# Minibinder design against FliK

The target is the flagellar hook-length control protein FliK from Pseudomonadota.

Target sequence: GNESADPATRAWRARFTLNVEPAGPVHALITLSGDKTFVRMWAERPATAQQLRDGVAELSQALARAELKPGDILVREGTPPQPAPPR

Starting binder: SIRKINLTIDIEVLSDEGIIKFVIPEPEDGGWMDLTVNFPKSEKDLKRMKREVRDQIYEQLDDKGRKIVKYKQKVTLKKNRLRIEIEMEVEEVN

Predicted complex (target, then binder):
């Protein structure tokens, strides 16, 4: 088959790390896949992770304001896993 | 009082699409900041992108009544990867 023509993998991905007190480090992986934007976030401090989880509806609104279509949004405590090698 | 903020952004473009839009948490308000990055294809584009990133951050913080008192930006571009490292100091609202 021809796997190289998958539109869902022809986009971009962005990572950011924001570090500011009292939130502590927050990491994100944002992937554009097809017409949807998928967000994974990790907050190293548990209180920050909970605040982000509590604000998921507001996150969806922020994505829409940025002209993105929200896909799955995941918020975890900790640090991100090692990224997969680029393809 | 002054609050230090470190923001590192690492973008990998997997196609010829060059406009990256994402949202960043604003630590003090619990809100979100929008950022649009035009992936540069020339030195002129790179200078414009650097300015546009900075201007977006200044504008959105100013809209929230926050003042940036120090701003440093380092940009590294290699092939399809762009790294933007930002260190800033922002006046507390208190």
């Amino acid at each position: 088959g021809n796997e190289s023509a998958d539109p869902a993998t022809r986009a971009w991905r962005a990572r950011f790390t924001l570090n500011v007190e009292p939130a502590g480090p927050v990491h994100a992986l944002i992937t554009l896949s097809g017409d949807k934007t998928f967000v994974r976030m990790w907050a190293e401090r548990p209180a920050t992770a909970q605040q982000l989880r509590d604000g998921v509806a507001e996150l969806s609104q922020a994505l829409a304001r940025a002209e993105l279509k929200p896909g799955d949004i995941l918020v975890r405590e900790g640090t991100p896993p090692q990224p997969a090698p680029p393809r | 009082s002054i609050r230090k903020i470190n923001l590192t952004i690492d973008i990998e473009v997997l196609s010829d699409e060059g406009i990256i839009k994402f949202v960043i948490p604003e630590p003090e308000d619990g809100g979100w900041m929008d950022l649009t990055v035009n992936f540069p294809k020339s030195e002129k584009d790179l200078k414009r992108m650097k300015r546009e990133v900075r201007d977006q951050i200044y504008e959105q913080l100013d809209d929230k009544g926050r003042k940036i008192v120090k701003y440093k930006q380092k940009v590294t571009l290699k092939k399809n990867r762009l790294r933007i490292e930002i260190e800033m100091e922002v006046e507390e609202v208190n």

All structures and binding outcomes here are predictions, with no experimental measurements behind them.

## The binder's first and second strands

Trial 1 applies I11->Y, E12->Y and I24->V to the starting binder, the first parent. Predicted binding is far worse than the parent's. In the parent, first-strand I11 only grazes target R13 and A14, E12 makes a backbone hydrogen bond and a salt bridge with target R13, and second-strand I24 rests on target F16. The variant cannot be placed reliably, so losing the charge pair and trimming a hydrophobic contact are only possible causes.

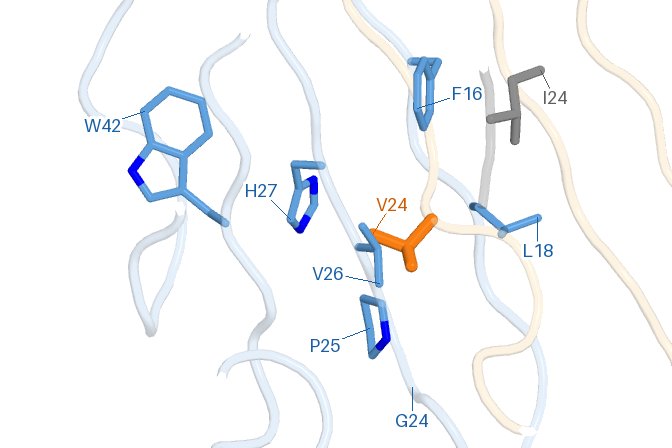
I24->V laid onto the parent's pose near target F16, L18 and V26, with the old side chain gray, the new one orange and target residues blue. The close-ups each come from a single predicted structure, whose polar contacts are dashed; the text goes by what most predictions agree on, which may be fewer bonds.

In trial 2, the L14->K, V23->L and P25->V variant is predicted to be a much weaker binder than the parent. The parent's loop residue L14 lies against target A11 and W12. On its second strand, V23 meets the target's helical L59, A62 and L63, and P25 meets target F16 and L52. All are nonpolar contacts that a charge or a new shape could upset, but no dependable model of the variant complex shows which suffers.

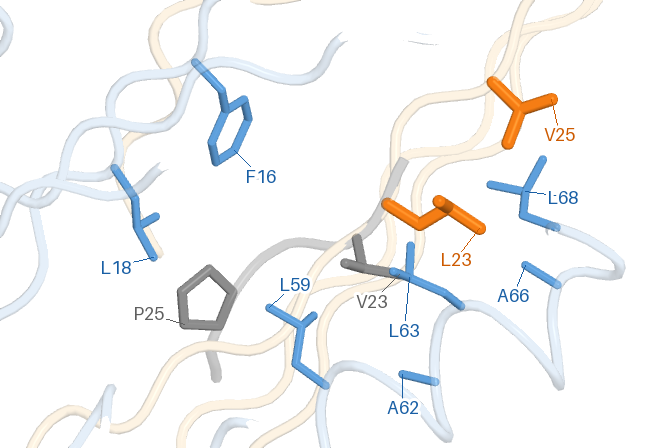
V23->L and P25->V beside target F16, L59, A62 and L63.

Trial 3 makes I11->L, which on its own appears to favor predicted binding. Where isoleucine only brushes target R13 and A14, leucine settles against A14. Branching farther from the backbone may help it reach this small side chain. Binder I19 loses a backbone hydrogen bond to target W12, and binder K21 leaves target L68, yet the variant becomes the parent.

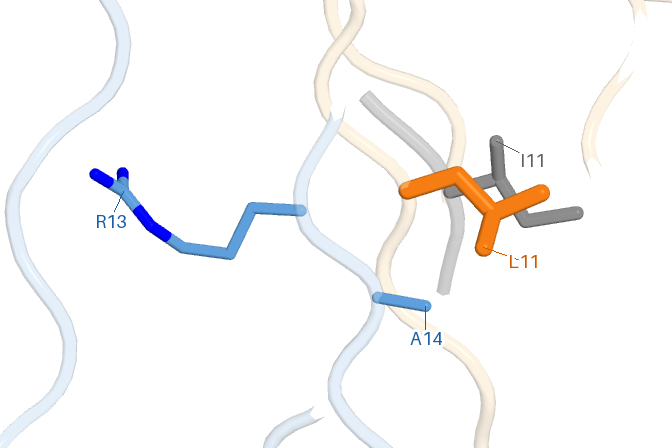
I11->L beside target R13 and A14.

## The loop near target R10 and its adjoining strands

Trial 4 combines V13->T, L14->I and S15->Q, likely a large setback for modelled binding. Binder T13, ending the first strand, gains contact with target W12. In the loop, however, I14 loses leucine's packing and backbone hydrogen bond with target A11, and Q15 touches target A8 in place of serine's R10 contact and hydrogen bond to A11. Loosening the loop from A11 plausibly outweighs the gains, including those along the target helix.

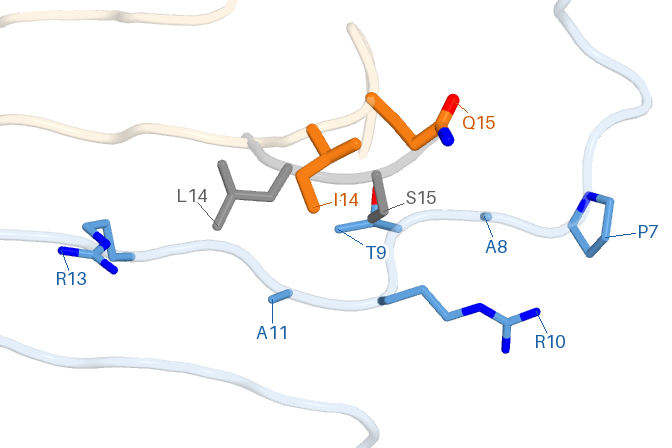
S15->Q and L14->I beside target A8, R10 and A11.

In trial 5, the binder bearing E17->D and P25->M is expected to engage the target far less tightly than the parent does. The shorter loop residue D17 loses contact with target R10. M25 gives up proline's seat on target F16 and L52 and merely skims L18 and G55. Binder F22 also leaves target F16, although binder P27 picks up L52. A long, flexible methionine may fit poorly where the compact ring sits.

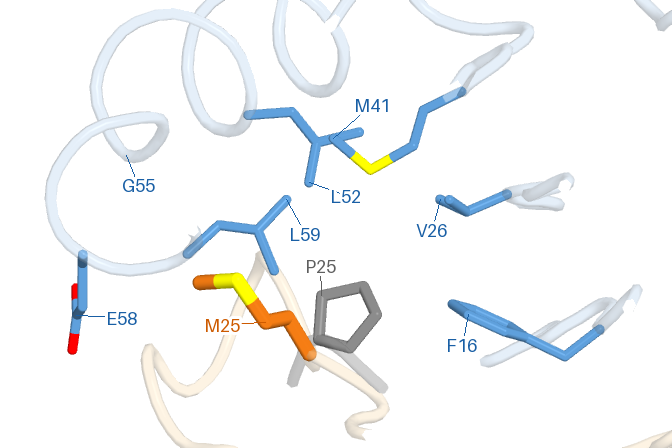
P25->M among target F16, L52 and G55.

Trial 6 pairs E17->D with K78->G, which presumably leaves the binder on par with the parent in computed binding. Here D17 keeps the contact with target R10 and adds a salt bridge, with no evident benefit. Binder loop position 78 has no lasting target contact as either residue. The parent is retained.

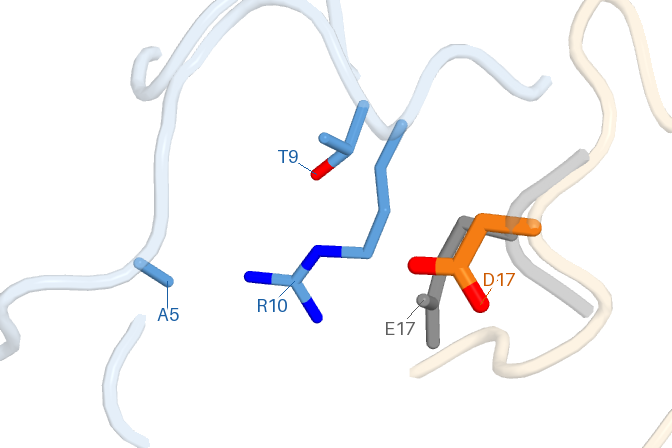
E17->D near target T9 and R10.

Trial 7 introduces D10->E, L14->Q and I19->Y, after which predicted binding is worse than the parent's. Binder positions 10 and 14 keep their backbone hydrogen bonds to target R15 and A11 respectively, and second-strand position 19 trades a glancing contact with target W12 for one with R10. Binder S15 loses its hydrogen bond to target A11, which may cost more than new contacts with target E58 and A66 return. No single mutation can be blamed.

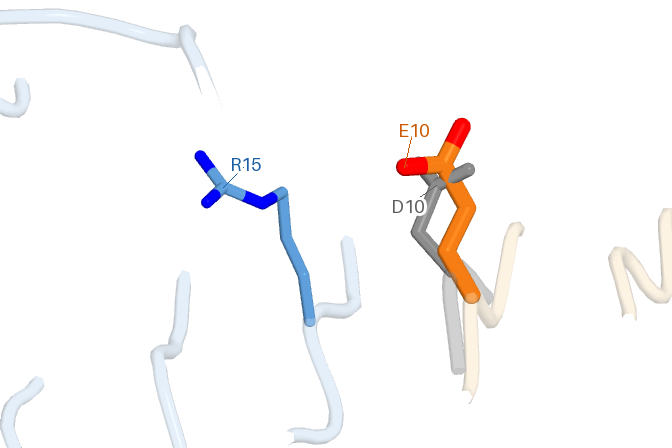
D10->E beside target R15.

## The hydrophobic face and its surroundings

In trial 8, the I5->Q, V23->I and W32->G variant is modelled as a weaker binder than the parent. First-strand Q5 keeps target V20 and adds L18, while I23 keeps target A62 and L63 and adds L59. On the third strand, glycine abandons tryptophan's packing against target L59 and A62. Losing that broad ring is a plausible cause, despite several new contacts elsewhere, but it is not tested separately.

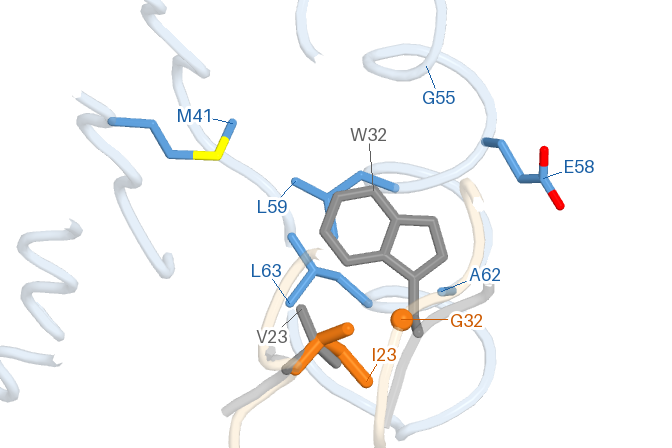
V23->I and W32->G facing target L59, A62 and L63.

Trial 9 makes P25->M, which taken alone appears to disfavor predicted binding strongly. The variant has no trustworthy bound position, so methionine's contacts are unknown. This mutation is enough to account for trial 5. Proline may matter both for its fit against target F16 and L52 and for the way it restrains the binder's backbone.

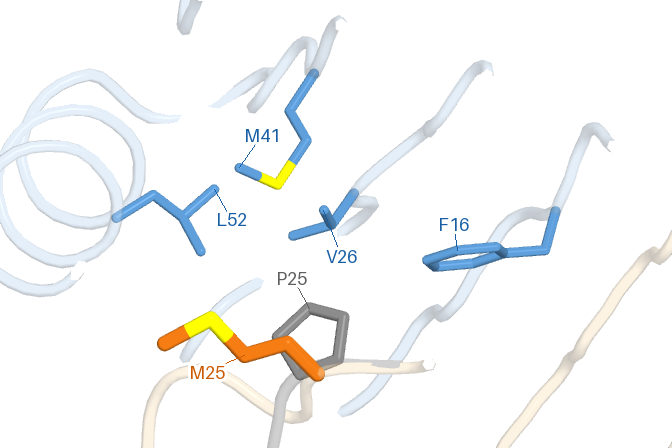
P25->M near target F16, M41 and L52.

Trial 10 makes E17->D alone, likely a wash for computed binding. This time D17 drifts from target R10, while binder V23 and W32 gain contact with target L59 and E58 respectively. Since trial 6 is equally neutral with a salt bridge present, the details of this acid's contact with R10 seem to matter little. The parent stays.

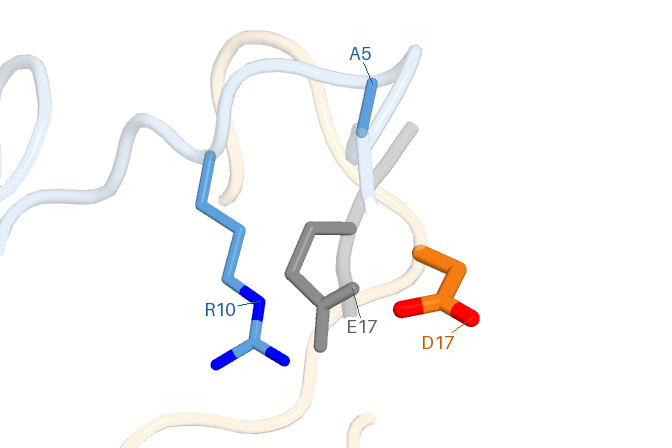
E17->D near target A5 and R10.

In trial 11, the binder bearing K4->F, E17->Q and K79->I is predicted to hold the target much less tightly than the parent does. In the parent, first-strand K4 grazes target N19 and V20, E17 lies against target R10, and loop residue K79 has no stable partner on the target. These light contacts do not explain the drop, and the variant's placement is uncertain. Removing the charges might affect the binder itself.

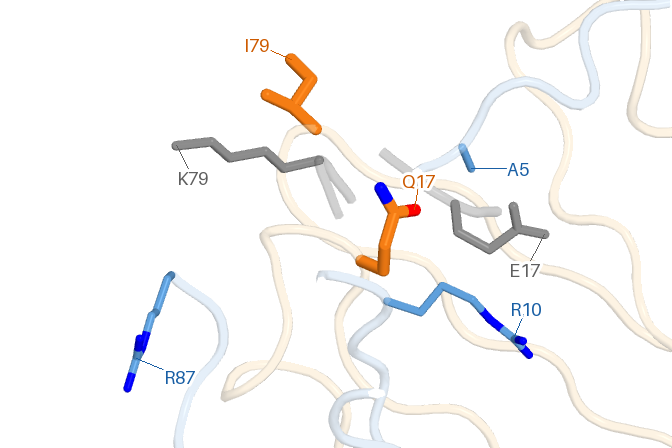
E17->Q and K79->I laid onto the parent's pose, with target A5, R10 and R87.

Trial 12 brings V23->Y and P25->T, which presumably make the binder far inferior to the parent in modelled binding. No reliable complex emerges. Tyrosine may be too bulky for valine's place against target A62 and L63, and threonine puts a hydroxyl where proline meets nonpolar target F16 and L52. Either could be responsible.

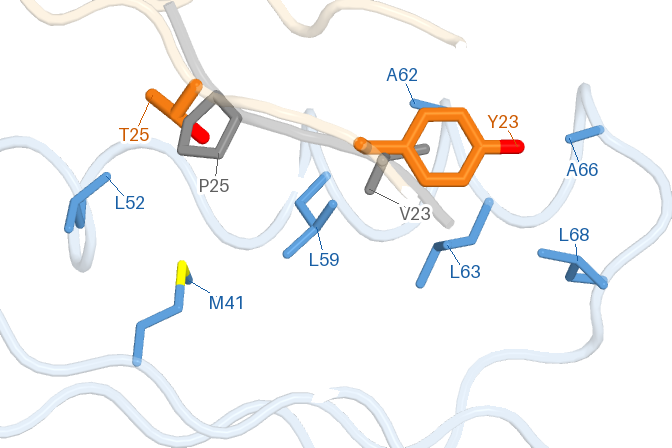
V23->Y and P25->T beside target L52, A62 and L63.

Trial 13 makes F22->Y, and predicted binding is far worse than the parent's. Second-strand F22 nestles against target F16 and I30, whereas the tyrosine variant cannot be positioned with confidence. The only addition is a hydroxyl, suggesting that this hydrophobic site lacks either the room or a hydrogen-bond partner for it.

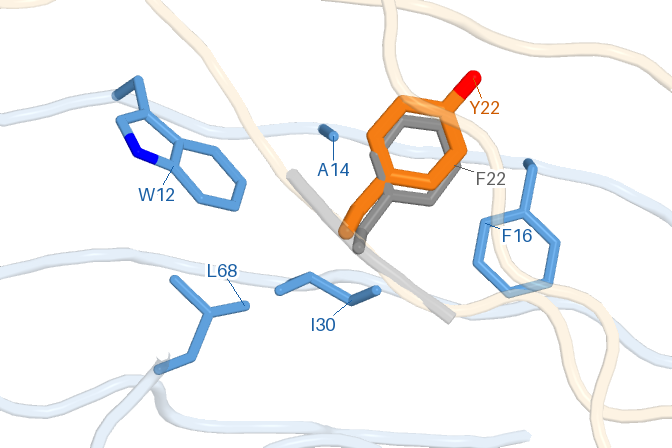
F22->Y among target W12, F16 and I30.

## The edges of the interface and the outer loops

In trial 14, the S15->G, E17->D and D34->I variant is predicted to be a stronger binder than the parent. G15 gives up serine's contact with target R10 and pairs backbone to backbone with target A11, while D17 stays against R10. Nearby, binder L14 gains packing with target W12 and R13, and binder D16 gains a backbone hydrogen bond with target T9. Glycine's flexibility may let the loop lie closer.

On the third strand, D34 hardly reaches target A62, whereas I34 rests on A66, giving that helical alanine a nonpolar partner. Neither the loop change nor the strand change is isolated, and all three mutations pass into the new parent.

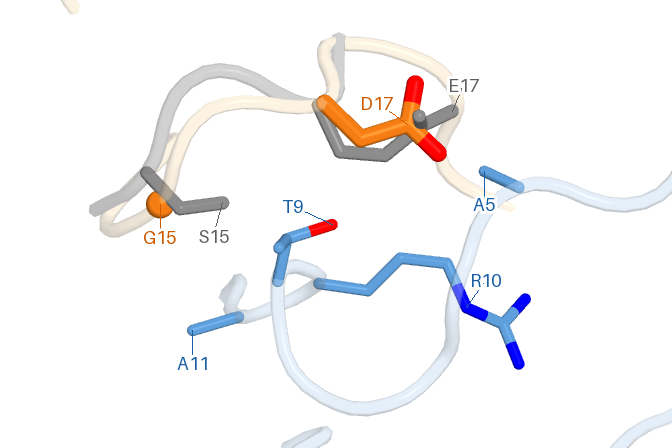
S15->G and E17->D beside target T9, R10 and A11.

Trial 15 makes R3->Y, which by itself appears neutral for computed binding. Arginine, early in the first strand, hydrogen-bonds to the backbone of target E21, while tyrosine only skims target V20 and E21. That bond apparently contributes little, and the parent keeps R3.

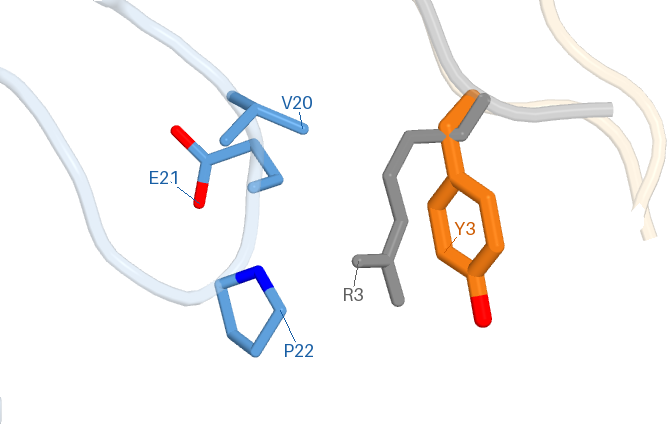
R3->Y beside target V20, E21 and P22.

Trial 16 combines G65->N and K78->G, likely an improvement in predicted binding. Both sit in binder loops with no persistent target contact before or after. Elsewhere, binder F22 gains contact with target W12, and binder P25 with target L18. The effect is presumably indirect, as local contacts do not explain it. Both mutations are carried into the parent.

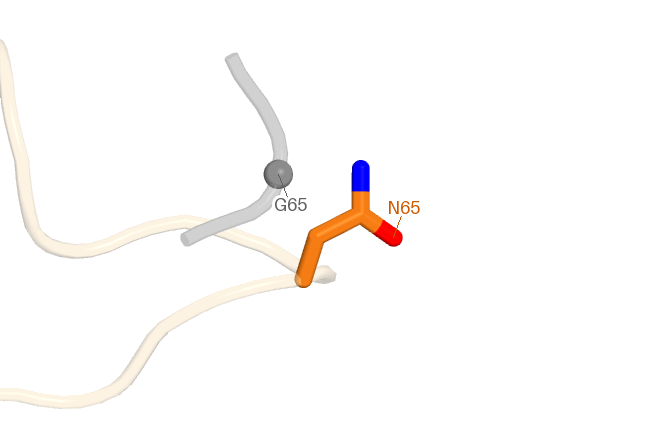
G65->N, with no target residue near enough to be drawn.

In trial 17, the binder bearing G15->A is expected to engage the target less tightly than the parent does. The backbone hydrogen bond to target A11 survives and binder D16 gains contact with target R10, but binder F22 loses target W12. Even a methyl group may hinder a loop shape that glycine allows, and G15 stays.

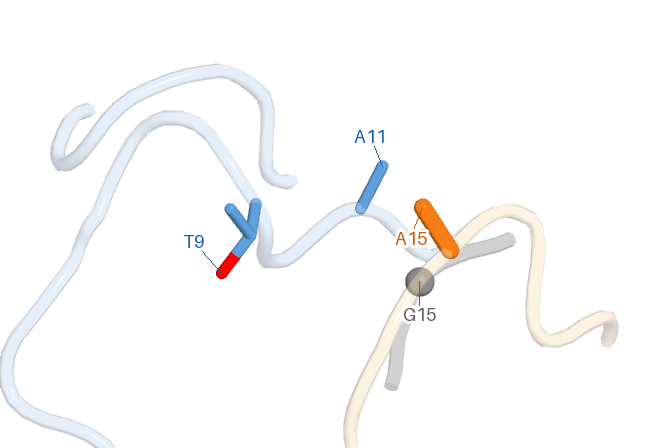
G15->A beside target T9 and A11.

## The complete interface

The best design is the trial 16 variant, carrying I11->L, S15->G, E17->D, D34->I, G65->N and K78->G. It is predicted to bind far better than the starting binder, and its interface is modelled with confidence.

Final binder: SIRKINLTIDLEVLGDDGIIKFVIPEPEDGGWMILTVNFPKSEKDLKRMKREVRDQIYEQLDDKNRKIVKYKQKVTLGKNRLRIEIEMEVEEVN

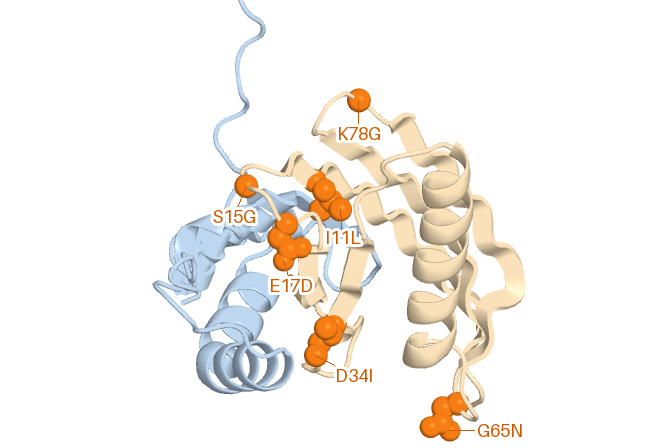
The final complex, with the target pale blue, the binder pale orange and side chains that differ from the start as orange spheres.

The predictions favor a binder whose first strand pairs with a target strand, through backbone hydrogen bonds from binder N6, T8, D10 and E12 to target N19, T17, R15 and R13. Binder E12 adds a salt bridge to R13, and leucine suits position 11, against target A14. The following loop extends the pairing to target A11 and T9, and fares best with leucine at binder position 14 and glycine at 15. Either acidic residue serves at 17.

They also favor closely fitted nonpolar side chains: binder F22, I24 and P25 around target F16, and binder V23, W32 and I34 along the target helix from L59 to A66. The clearest things to avoid, each tested alone, are tyrosine at binder position 22, methionine at 25 and alanine at 15. Replacing binder E12, L14, V23 or W32 also accompanies weaker predicted binding, though that evidence comes only from combined mutations.